Biochemist: Which surface of human Stonin-2 (STON2) does this 81-residue minibinder cover?

The target sequence: EEEITVDVRDEFSGIVSKGDNQILQHHVLTRIHILSFLSGLAECRLGLNDILVKGNEIVLRQDIMPTTTTKWIKLHECRFHGCVDEDVFHNSRVILFNPLDACRFELMRFRTVFAEKTLPFTLRTATSVNGAEVEVQSWLRMSTGFSANRDPLTQVPCENVMIRYPVPSEWVKNFRRESVLGEKSLKAKVNRGASFGSTSVSGSEPVMRVTLGTAKYEHAFNSIVWRINRLPDKNSASGHPHCFFCHLELGSDREVPSRFANHVNVEFSMPTTSASKASVRSISVEDKTDVRKWVNYSAHYSYQVALGSIW

The starting binder: KTKTVKLKVEGMDGPSKEAFRDAFKILEALSKLPGVESVRVFIEDGTVYVIYDPSKTSPEEIIKAIEEAGFKAELVSVEEK

Co-folded model of the target and the binder:
Amino acid sequence: EEEITVDVRDEFSGIVSKGDNQILQHHVLTRIHILSFLSGLAECRLGLNDILVKGNEIVLRQDIMPTTTTKWIKLHECRFHGCVDEDVFHNSRVILFNPLDACRFELMRFRTVFAEKTLPFTLRTATSVNGAEVEVQSWLRMSTGFSANRDPLTQVPCENVMIRYPVPSEWVKNFRRESVLGEKSLKAKVNRGASFGSTSVSGSEPVMRVTLGTAKYEHAFNSIVWRINRLPDKNSASGHPHCFFCHLELGSDREVPSRFANHVNVEFSMPTTSASKASVRSISVEDKTDVRKWVNYSAHYSYQVALGSIW
Amino acid sequence: KTKTVKLKVEGMDGPSKEAFRDAFKILEALSKLPGVESVRVFIEDGTVYVIYDPSKTSPEEIIKAIEEAGFKAELVSVEEK
């Protein structure tokens, strides 16, 4: 009948180490959106797992949402929609607001930190330059607890995984013609004889291979992009790597730039979970006790794997 | 330094539409009182815990605020946090 939906979206960004993908630095930005269908001038109260209310929280048993975590988080640099009473937040950490009816809007945003020690997978990348030959190889392994051996009903996947390998401007010519052929696995691209964009020295062409997903050059990113729809895959057993390989032969070693790439970009989404463990602990609406309440969580990750020197 | 007062609110003896409304009115009334840092209301039995700054308010003022919101409250105990 009457209802309110709270969407909690985390955006993880950061830099991780090349070998074991230890997090070197990161930020989490959390955005909370509201969509409500409430009669009258409804006044709503939202409570988060804000560490400043730990042990001092306002609690109504029927207002309490199902617990998704036992963790408490620090909220930094909070910014609010104009419908929020900021004085109430500063005094009590309760987000008091009158929502825009039937209109999805951003209620608030804040900065916080990643709640775990490890990311869902690691990406090890090796690059080599030997004369005019350039090779890039990557090994993607699911972290402990995220493999295909886990119960798929309880495991939150990484969706729409995109790994981007920036291509030096000097090498773009090796990929220009291929960009019009559409998306296929590396094996399919090899089978179709995609030799365009090769350097003239040897007549050789870029070779790309993957064991999962697809890889192709994408002009929108000026990168070779390895795309994987979902991880873990059925073959993502613990310790089993998914591989990417790229080989280029340049016209001469003078075409090798002073550096190939110092990072790889990784991007993916995880539904039904949060990166920070930001959680809605309570939702109430003034003078209404029969409001249907929905809370959705999602996280988007976008980070760099630091490669250091190519050589 | 803060103290915690435990109160008992009459007429709040289980979950109901009215009990949620009543608890919310108590929370709102107490959240406006200077010196109140935290309020817990347990609608199952009408127990209310308030963490407060004794230099700004007192259990007597907290009870008065609850009574002005339309509810009767008894002091149960006071503890230093």
């Amino acid at each position: 009948e009457e209802e309110i939906t709270v969407d909690v979206r985390d955006e993880f960004s950061g830099i991780v180490s090349k070998g074991d993908n230890q997090i070197l630095q990161h930020h989490v930005l959390t955005r909370i959106h509201i969509l409500s269908f409430l009669s009258g001038l409804a006044e709503c109260r939202l409570g988060l797992n804000d560490i400043l209310v730990k042990g001092n929280e306002i609690v109504l048993r029927q207002d309490i949402m199902p617990t998704t975590t036992t963790k408490w988080i620090k909220l930094h640099e909070c910014r609010f929609h104009g419908c929020v009473d900021e004085d109430v937040f500063h005094n009590s950490r309760v987000i008091l607001f009158n929502p825009l009816d039937a209109c999805r809007f951003e209620l608030m945003r804040f900065r916080t930190v990643f709640a775990e020690k490890t990311l869902p997978f690691t990406l090890r990348t090796a690059t080599s330059v030997n004369g005019a030959e350039v090779e890039v190889q990557s090994w993607l392994r699911m972290s402990t607890g995220f493999s295909a051996n886990r119960d798929p009903l309880t495991q939150v996947p990484c969706e729409n995984v995109m790994i981007r390998y920036p291509v030096p401007s000097e090498w773009v010519k090796n990929f220009r013609r291929e960009s019009v052929l559409g998306e296929k696995s590396l094996k399919a691209k090899v089978n179709r004889g995609a030799s365009f964009g090769s350097t003239s020295v040897s007549g050789s062409e870029p070779v790309m291979r993957v064991t999962l997903g697809t890889a192709k050059y994408e002009h929108a990113f000026n990168s070779i992009v390895w795309r994987i729809n979902r991880l873990p895959d059925k073959n993502s057993a613990s310790g089993h790597p998914h591989c990417f390989f790229c080989h280029l032969e340049l016209g001469s070693d003078r075409e090798v730039p002073s550096r190939f790439a110092n990072h790889v970009n990784v991007e993916f989404s995880m539904p039904t979970t949060s990166a920070s463990k930001a959680s809605v602990r309570s939702i109430s609406v003034e003078d209404k006790t029969d409001v249907r309440k929905w809370v959705n969580y999602s996280a988007h990750y976008s980070y760099q794997v630091a490669l250091g020197s190519i050589w | 330094k803060t103290k915690t007062v435990k109160l008992k609110v009459e007429g709040m003896d289980g979950p109901s539409k009215e009990a949620f409304r009543d608890a919310f009115k108590i929370l709102e009334a107490l959240s406006k009182l200077p010196g109140v840092e935290s309020v817990r209301v347990f609608i199952e039995d009408g127990t209310v815990y308030v963490i407060y700054d004794p230099s700004k308010t007192s259990p007597e003022e907290i009870i008065k605020a609850i009574e002005e919101a339309g509810f009767k409250a008894e002091l149960v105990s006071v503890e230093e946090k």

Structural biologist: The surface of interest is an exposed strand and the loops and short helices around it, a mix of hydrophobic and charged side chains. All structures and binding effects here come from calculation rather than experiment.

Biochemist: Call the best design so far the parent. What do binder swaps K6E, F24M and S38Y do in round one?

Structural biologist: Predicted binding is unchanged and remains poor. The swaps sit in the first strand, first helix and second strand, respectively. Neither binder is placed reliably on the target, so there are no contacts to compare. The start remains the parent.

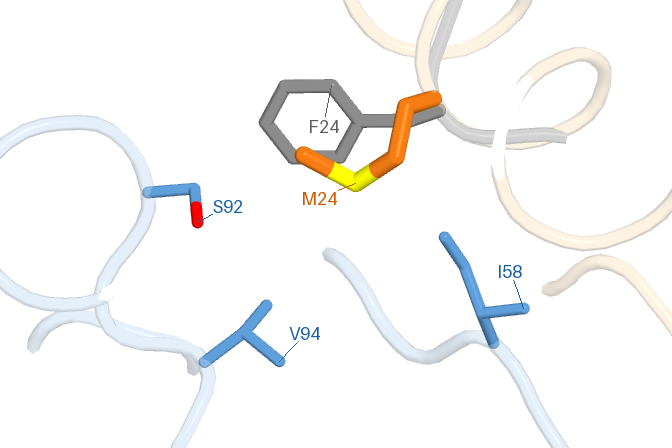
F24M near target I58, S92 and V94, with the old binder overlaid on the new pose, the old side chain gray, the new orange and target residues blue. The close-ups each come from a single predicted structure, whose polar contacts are dashed; a bond that most other predictions lack is treated as absent in the text.

Biochemist: And F24L with S38T in round two?

Structural biologist: Predicted binding is improved, and both are kept. The binder now has a credible placement, with L24 against target I58 and T38 against target G55. Leucine may fit that hydrophobic spot better than a ring, and beta-branched threonine suits a strand, but this round cannot separate their contributions.

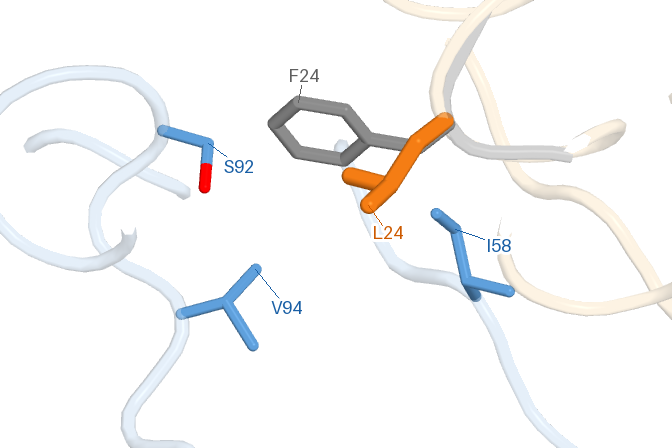
F24L near target I58, S92 and V94, with the old binder overlaid on the new pose.

Biochemist: What about V39N in round three?

Structural biologist: The calculation strongly favors it, so it joins the parent. In the binder's second strand, V39 already makes backbone hydrogen bonds to target N56 and E57. N39 keeps the E57 pairing, adds a backbone bond with target G55 and hydrogen-bonds to N56. Its amide plausibly suits this polar loop.

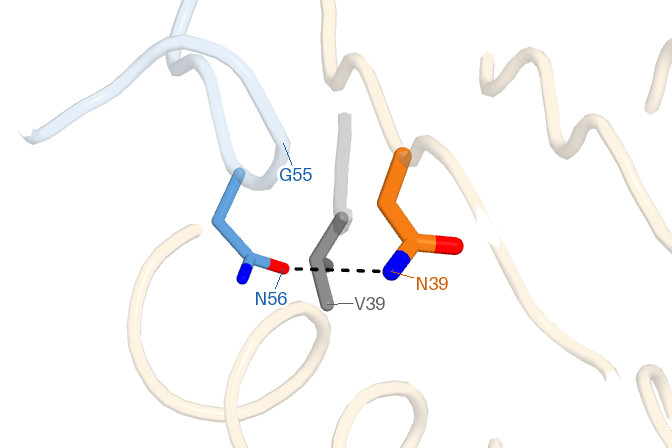
V39N beside target G55 and N56.

Biochemist: Round four pairs P15H with E37Q. What happens?

Structural biologist: Predicted binding is greatly reduced, and both are dropped. Binder loop residue P15 rests on target S284 and shares a backbone bond with D287, whereas H15 lies against target T289. Binder K17 also loses its salt bridge to target E43. Position 37, in the second strand, only grazes target G55 either way. That suggests losing the rigid proline rearranges the loop, though neither swap is isolated.

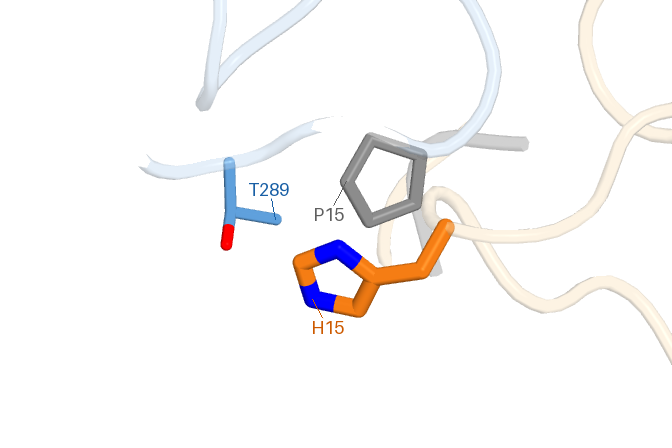
P15H near target T289, with the old binder superimposed on the new pose.

Biochemist: How do L24M, T38S and N39V fare in round five?

Structural biologist: By the model, this design is less likely to bind, so the parent stays. M24 keeps target I58 and reaches S92, while S38 sits against target G55. V39 retains the backbone pairing but lacks asparagine's bond to target N56. That loss might matter, but any of the three could be responsible.

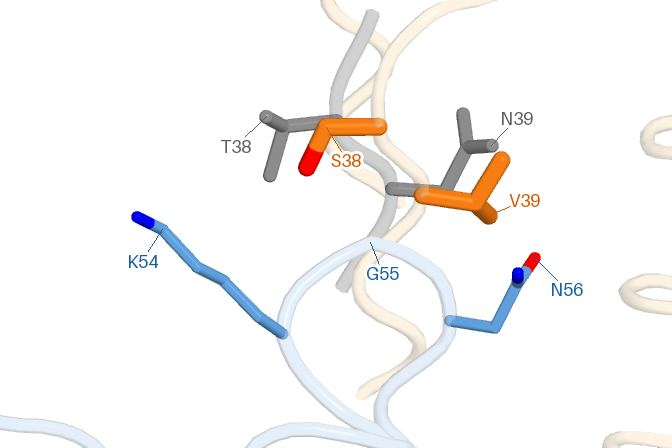
N39V and T38S beside target K54, G55 and N56.

Biochemist: And round six, K17R with F20W?

Structural biologist: The pair is strongly disfavored by the calculation and discarded. Both sit in the first helix. F20 nestles among target R45, I58, V88 and V94, but W20 loses both valines. R17 keeps the salt bridge to target E43 and adds one to E286, while approaching the target's positively charged R45. Either lost packing or repulsion could contribute.

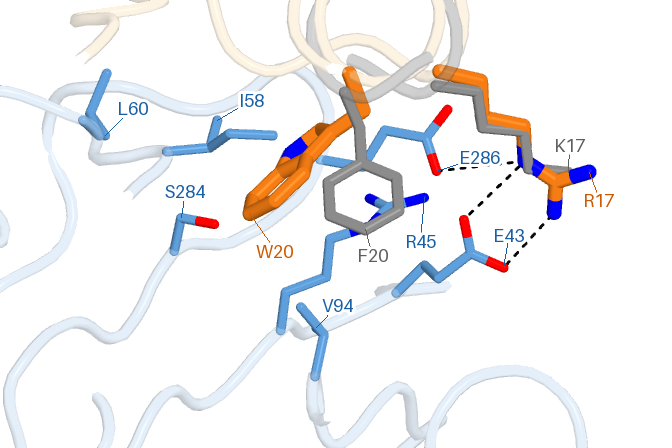
F20W and K17R among target E43, R45, I58, L60, V94, S284 and E286.

Biochemist: What does F20W do alone, in round seven?

Structural biologist: Predicted binding is again sharply reduced, so F20 stays. Tryptophan still touches target R45 and I58 but gives up V88 and V94, and binder K17 loses its bonds to target E43 and E286. I infer that the double ring is too bulky to sit as phenylalanine does.

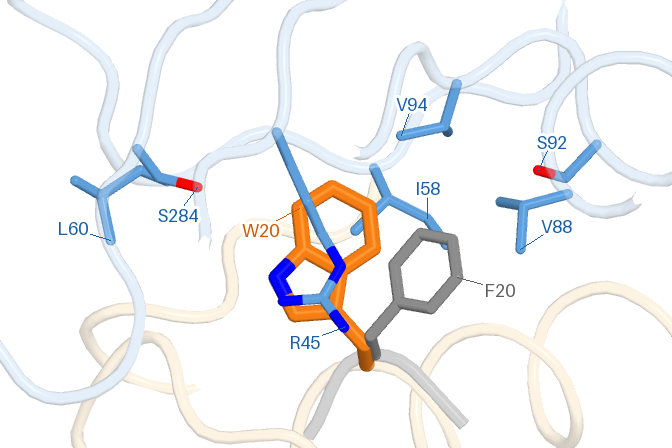
F20W among target R45, I58, L60, V88, S92, V94 and S284.

Biochemist: Round eight combines K17R and T38S. How does that compare?

Structural biologist: Predicted binding is about the same, and neither is kept. R17 preserves lysine's bonds to target E43 and E286 and packs against E286, but comes near R45. S38 brushes target G55 and no longer K54. Binder N39 now bonds to target N56 backbone to backbone. Small gains and losses may cancel.

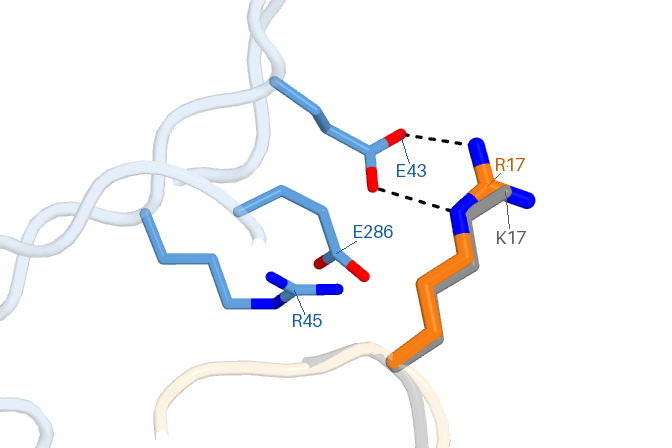
K17R near target E43, R45 and E286.

Biochemist: What about F20Y, L27M and N39V in round nine?

Structural biologist: The model makes this design more likely to bind, and it becomes the parent. In the first helix, M27 keeps leucine's contacts with target N56 and I58 and adds E57, perhaps through its longer, flexible chain. Y20 holds target R45 and I58 without the valines, so losing those cannot alone explain tryptophan's result. V39 bonds through its backbone to target N56 and E57, but not G55.

Elsewhere, binder P15 and E44 gain target L60 and binder F42 gains target R61, while binder K17 loses its bonds to target E43 and E286. No single swap can take the credit.

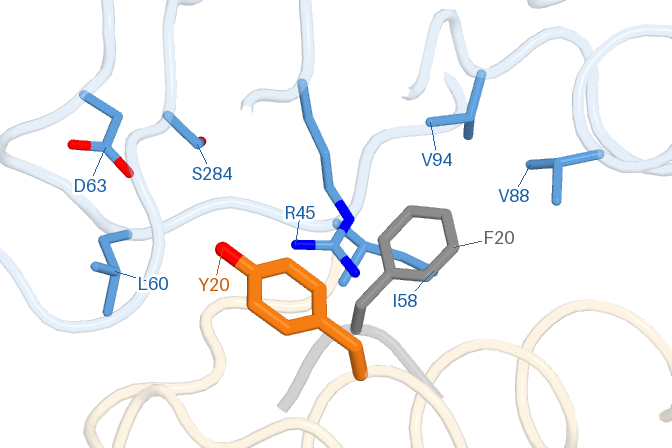
F20Y among target R45, I58, L60, D63, V88, V94 and S284.

Biochemist: And R40H in round ten?

Structural biologist: The calculation heavily disfavors it, so R40 stays. From the binder's second strand, arginine forms a salt bridge with target E57, despite target R281 nearby. With histidine, the binder has no reliable placement at all. Shorter and mostly neutral, histidine probably cannot replace that charge pair.

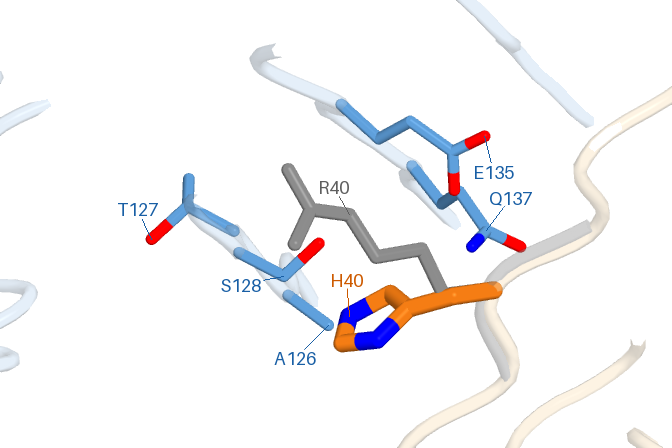
R40H near target A126, T127, S128, E135 and Q137, with the old binder overlaid on the new pose.

Biochemist: Round eleven brings K17R, S31Q and V41I. What follows?

Structural biologist: Predicted binding is essentially unchanged, and the parent stands. Where K17 only leans on target E286, R17 forms salt bridges with both E43 and E286. In the first helix, S31 has no consistent partner, and Q31 just skims target N56. In the second strand, I41 repeats valine's backbone bonds to target E57 and V59 and its packing against I58.

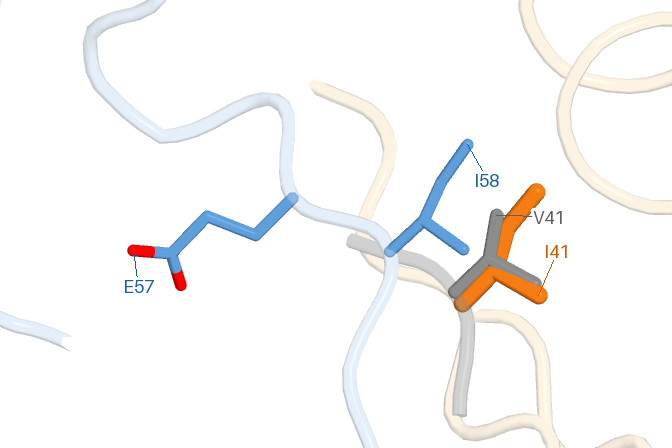
V41I beside target E57 and I58.

Biochemist: What does T38S do by itself, in round twelve?

Structural biologist: It reduces predicted binding, so threonine is retained. Both residues rest on target G55, and binder K17 and V39 even gain bonds, so the contacts do not explain it. Threonine's branching may steady the strand, an effect that round eight's different parent or accompanying swap could mask.

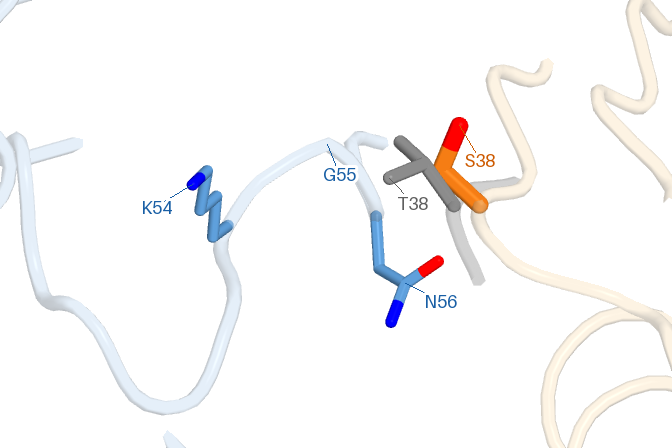
T38S beside target K54, G55 and N56.

Biochemist: And K17R alone, in round thirteen?

Structural biologist: The calculation has no clear preference, so lysine stays. Arginine keeps the packing against target E286 and adds salt bridges to E43 and E286, plus a backbone bond. Such charge pairs may barely repay the cost of shedding water and fixing a flexible side chain.

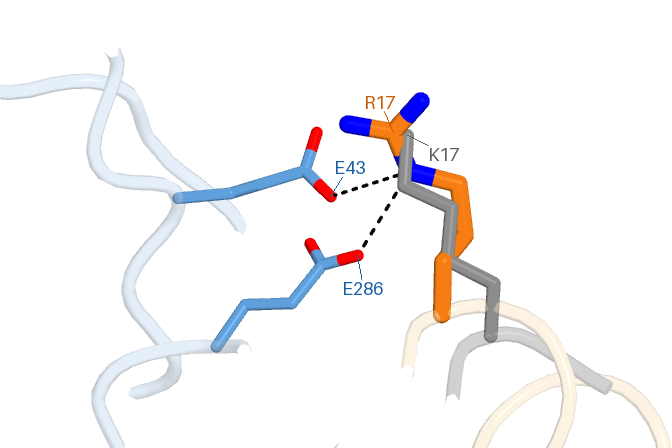
K17R near target E43 and E286.

Biochemist: How about K17R with V41I in round fourteen?

Structural biologist: Predicted binding again stays roughly level, and neither is adopted. R17 makes the same salt bridges, I41 matches valine's contacts, and binder M27 loses touch with target E57. Isoleucine's extra carbon apparently adds little where the backbone does the hydrogen bonding.

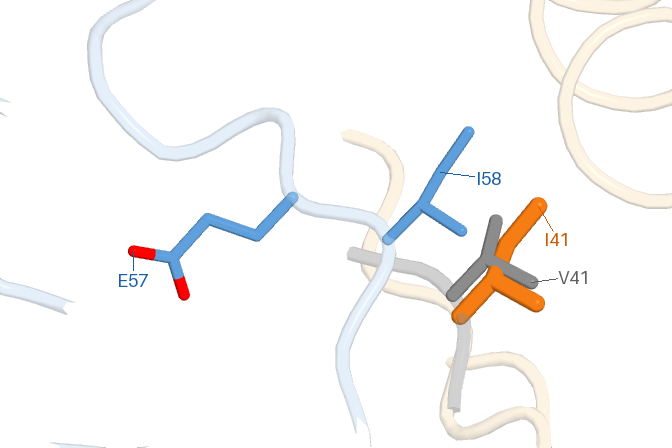
V41I next to target E57 and I58.

Biochemist: Which design comes out best overall?

Structural biologist: The one from round nine, with a confidently modelled interface and greatly improved predicted binding over the start. It carries F20Y, F24L, L27M and S38T, with position 39 back to valine.

Its sequence: KTKTVKLKVEGMDGPSKEAYRDALKIMEALSKLPGVETVRVFIEDGTVYVIYDPSKTSPEEIIKAIEEAGFKAELVSVEEK

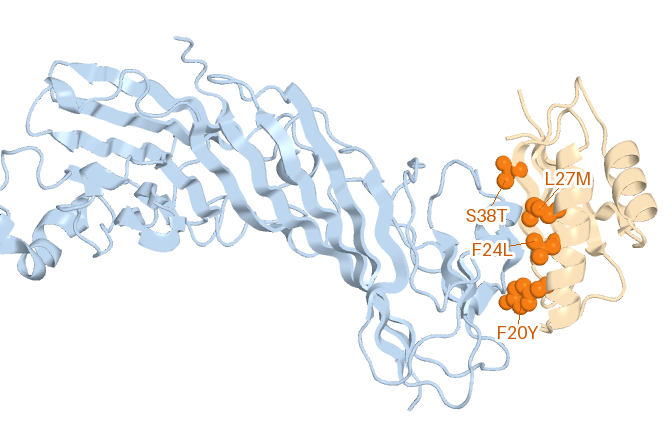
The final complex, with the target pale blue, the binder pale orange and side chains that differ from the start as orange spheres.

Biochemist: So what does this target want from a binder?

Structural biologist: The predictions favor a binder that pairs with its exposed strand, through backbone bonds from binder V39, V41 and I43 to target N56, E57 and V59. They prefer threonine over serine at binder position 38 and accept valine or isoleucine at 41. Asparagine at 39 is favored as a lone swap but is untested alongside Y20 and M27. Binder R40 supplies a positive charge for target E57. Binder E44 and D45 pair with target R61, and binder F42 covers target V59, R61 and I64, though those three binder positions are never varied.

On the binder's helix, the favored design gathers Y20, A23, L24 and M27 around target I58, suggesting a single aromatic ring at 20 with aliphatic neighbors. Extra salt bridges from position 17 bring no clear predicted gain. The calculations argue against tryptophan at 20, histidine at 40, and P15H combined with E37Q.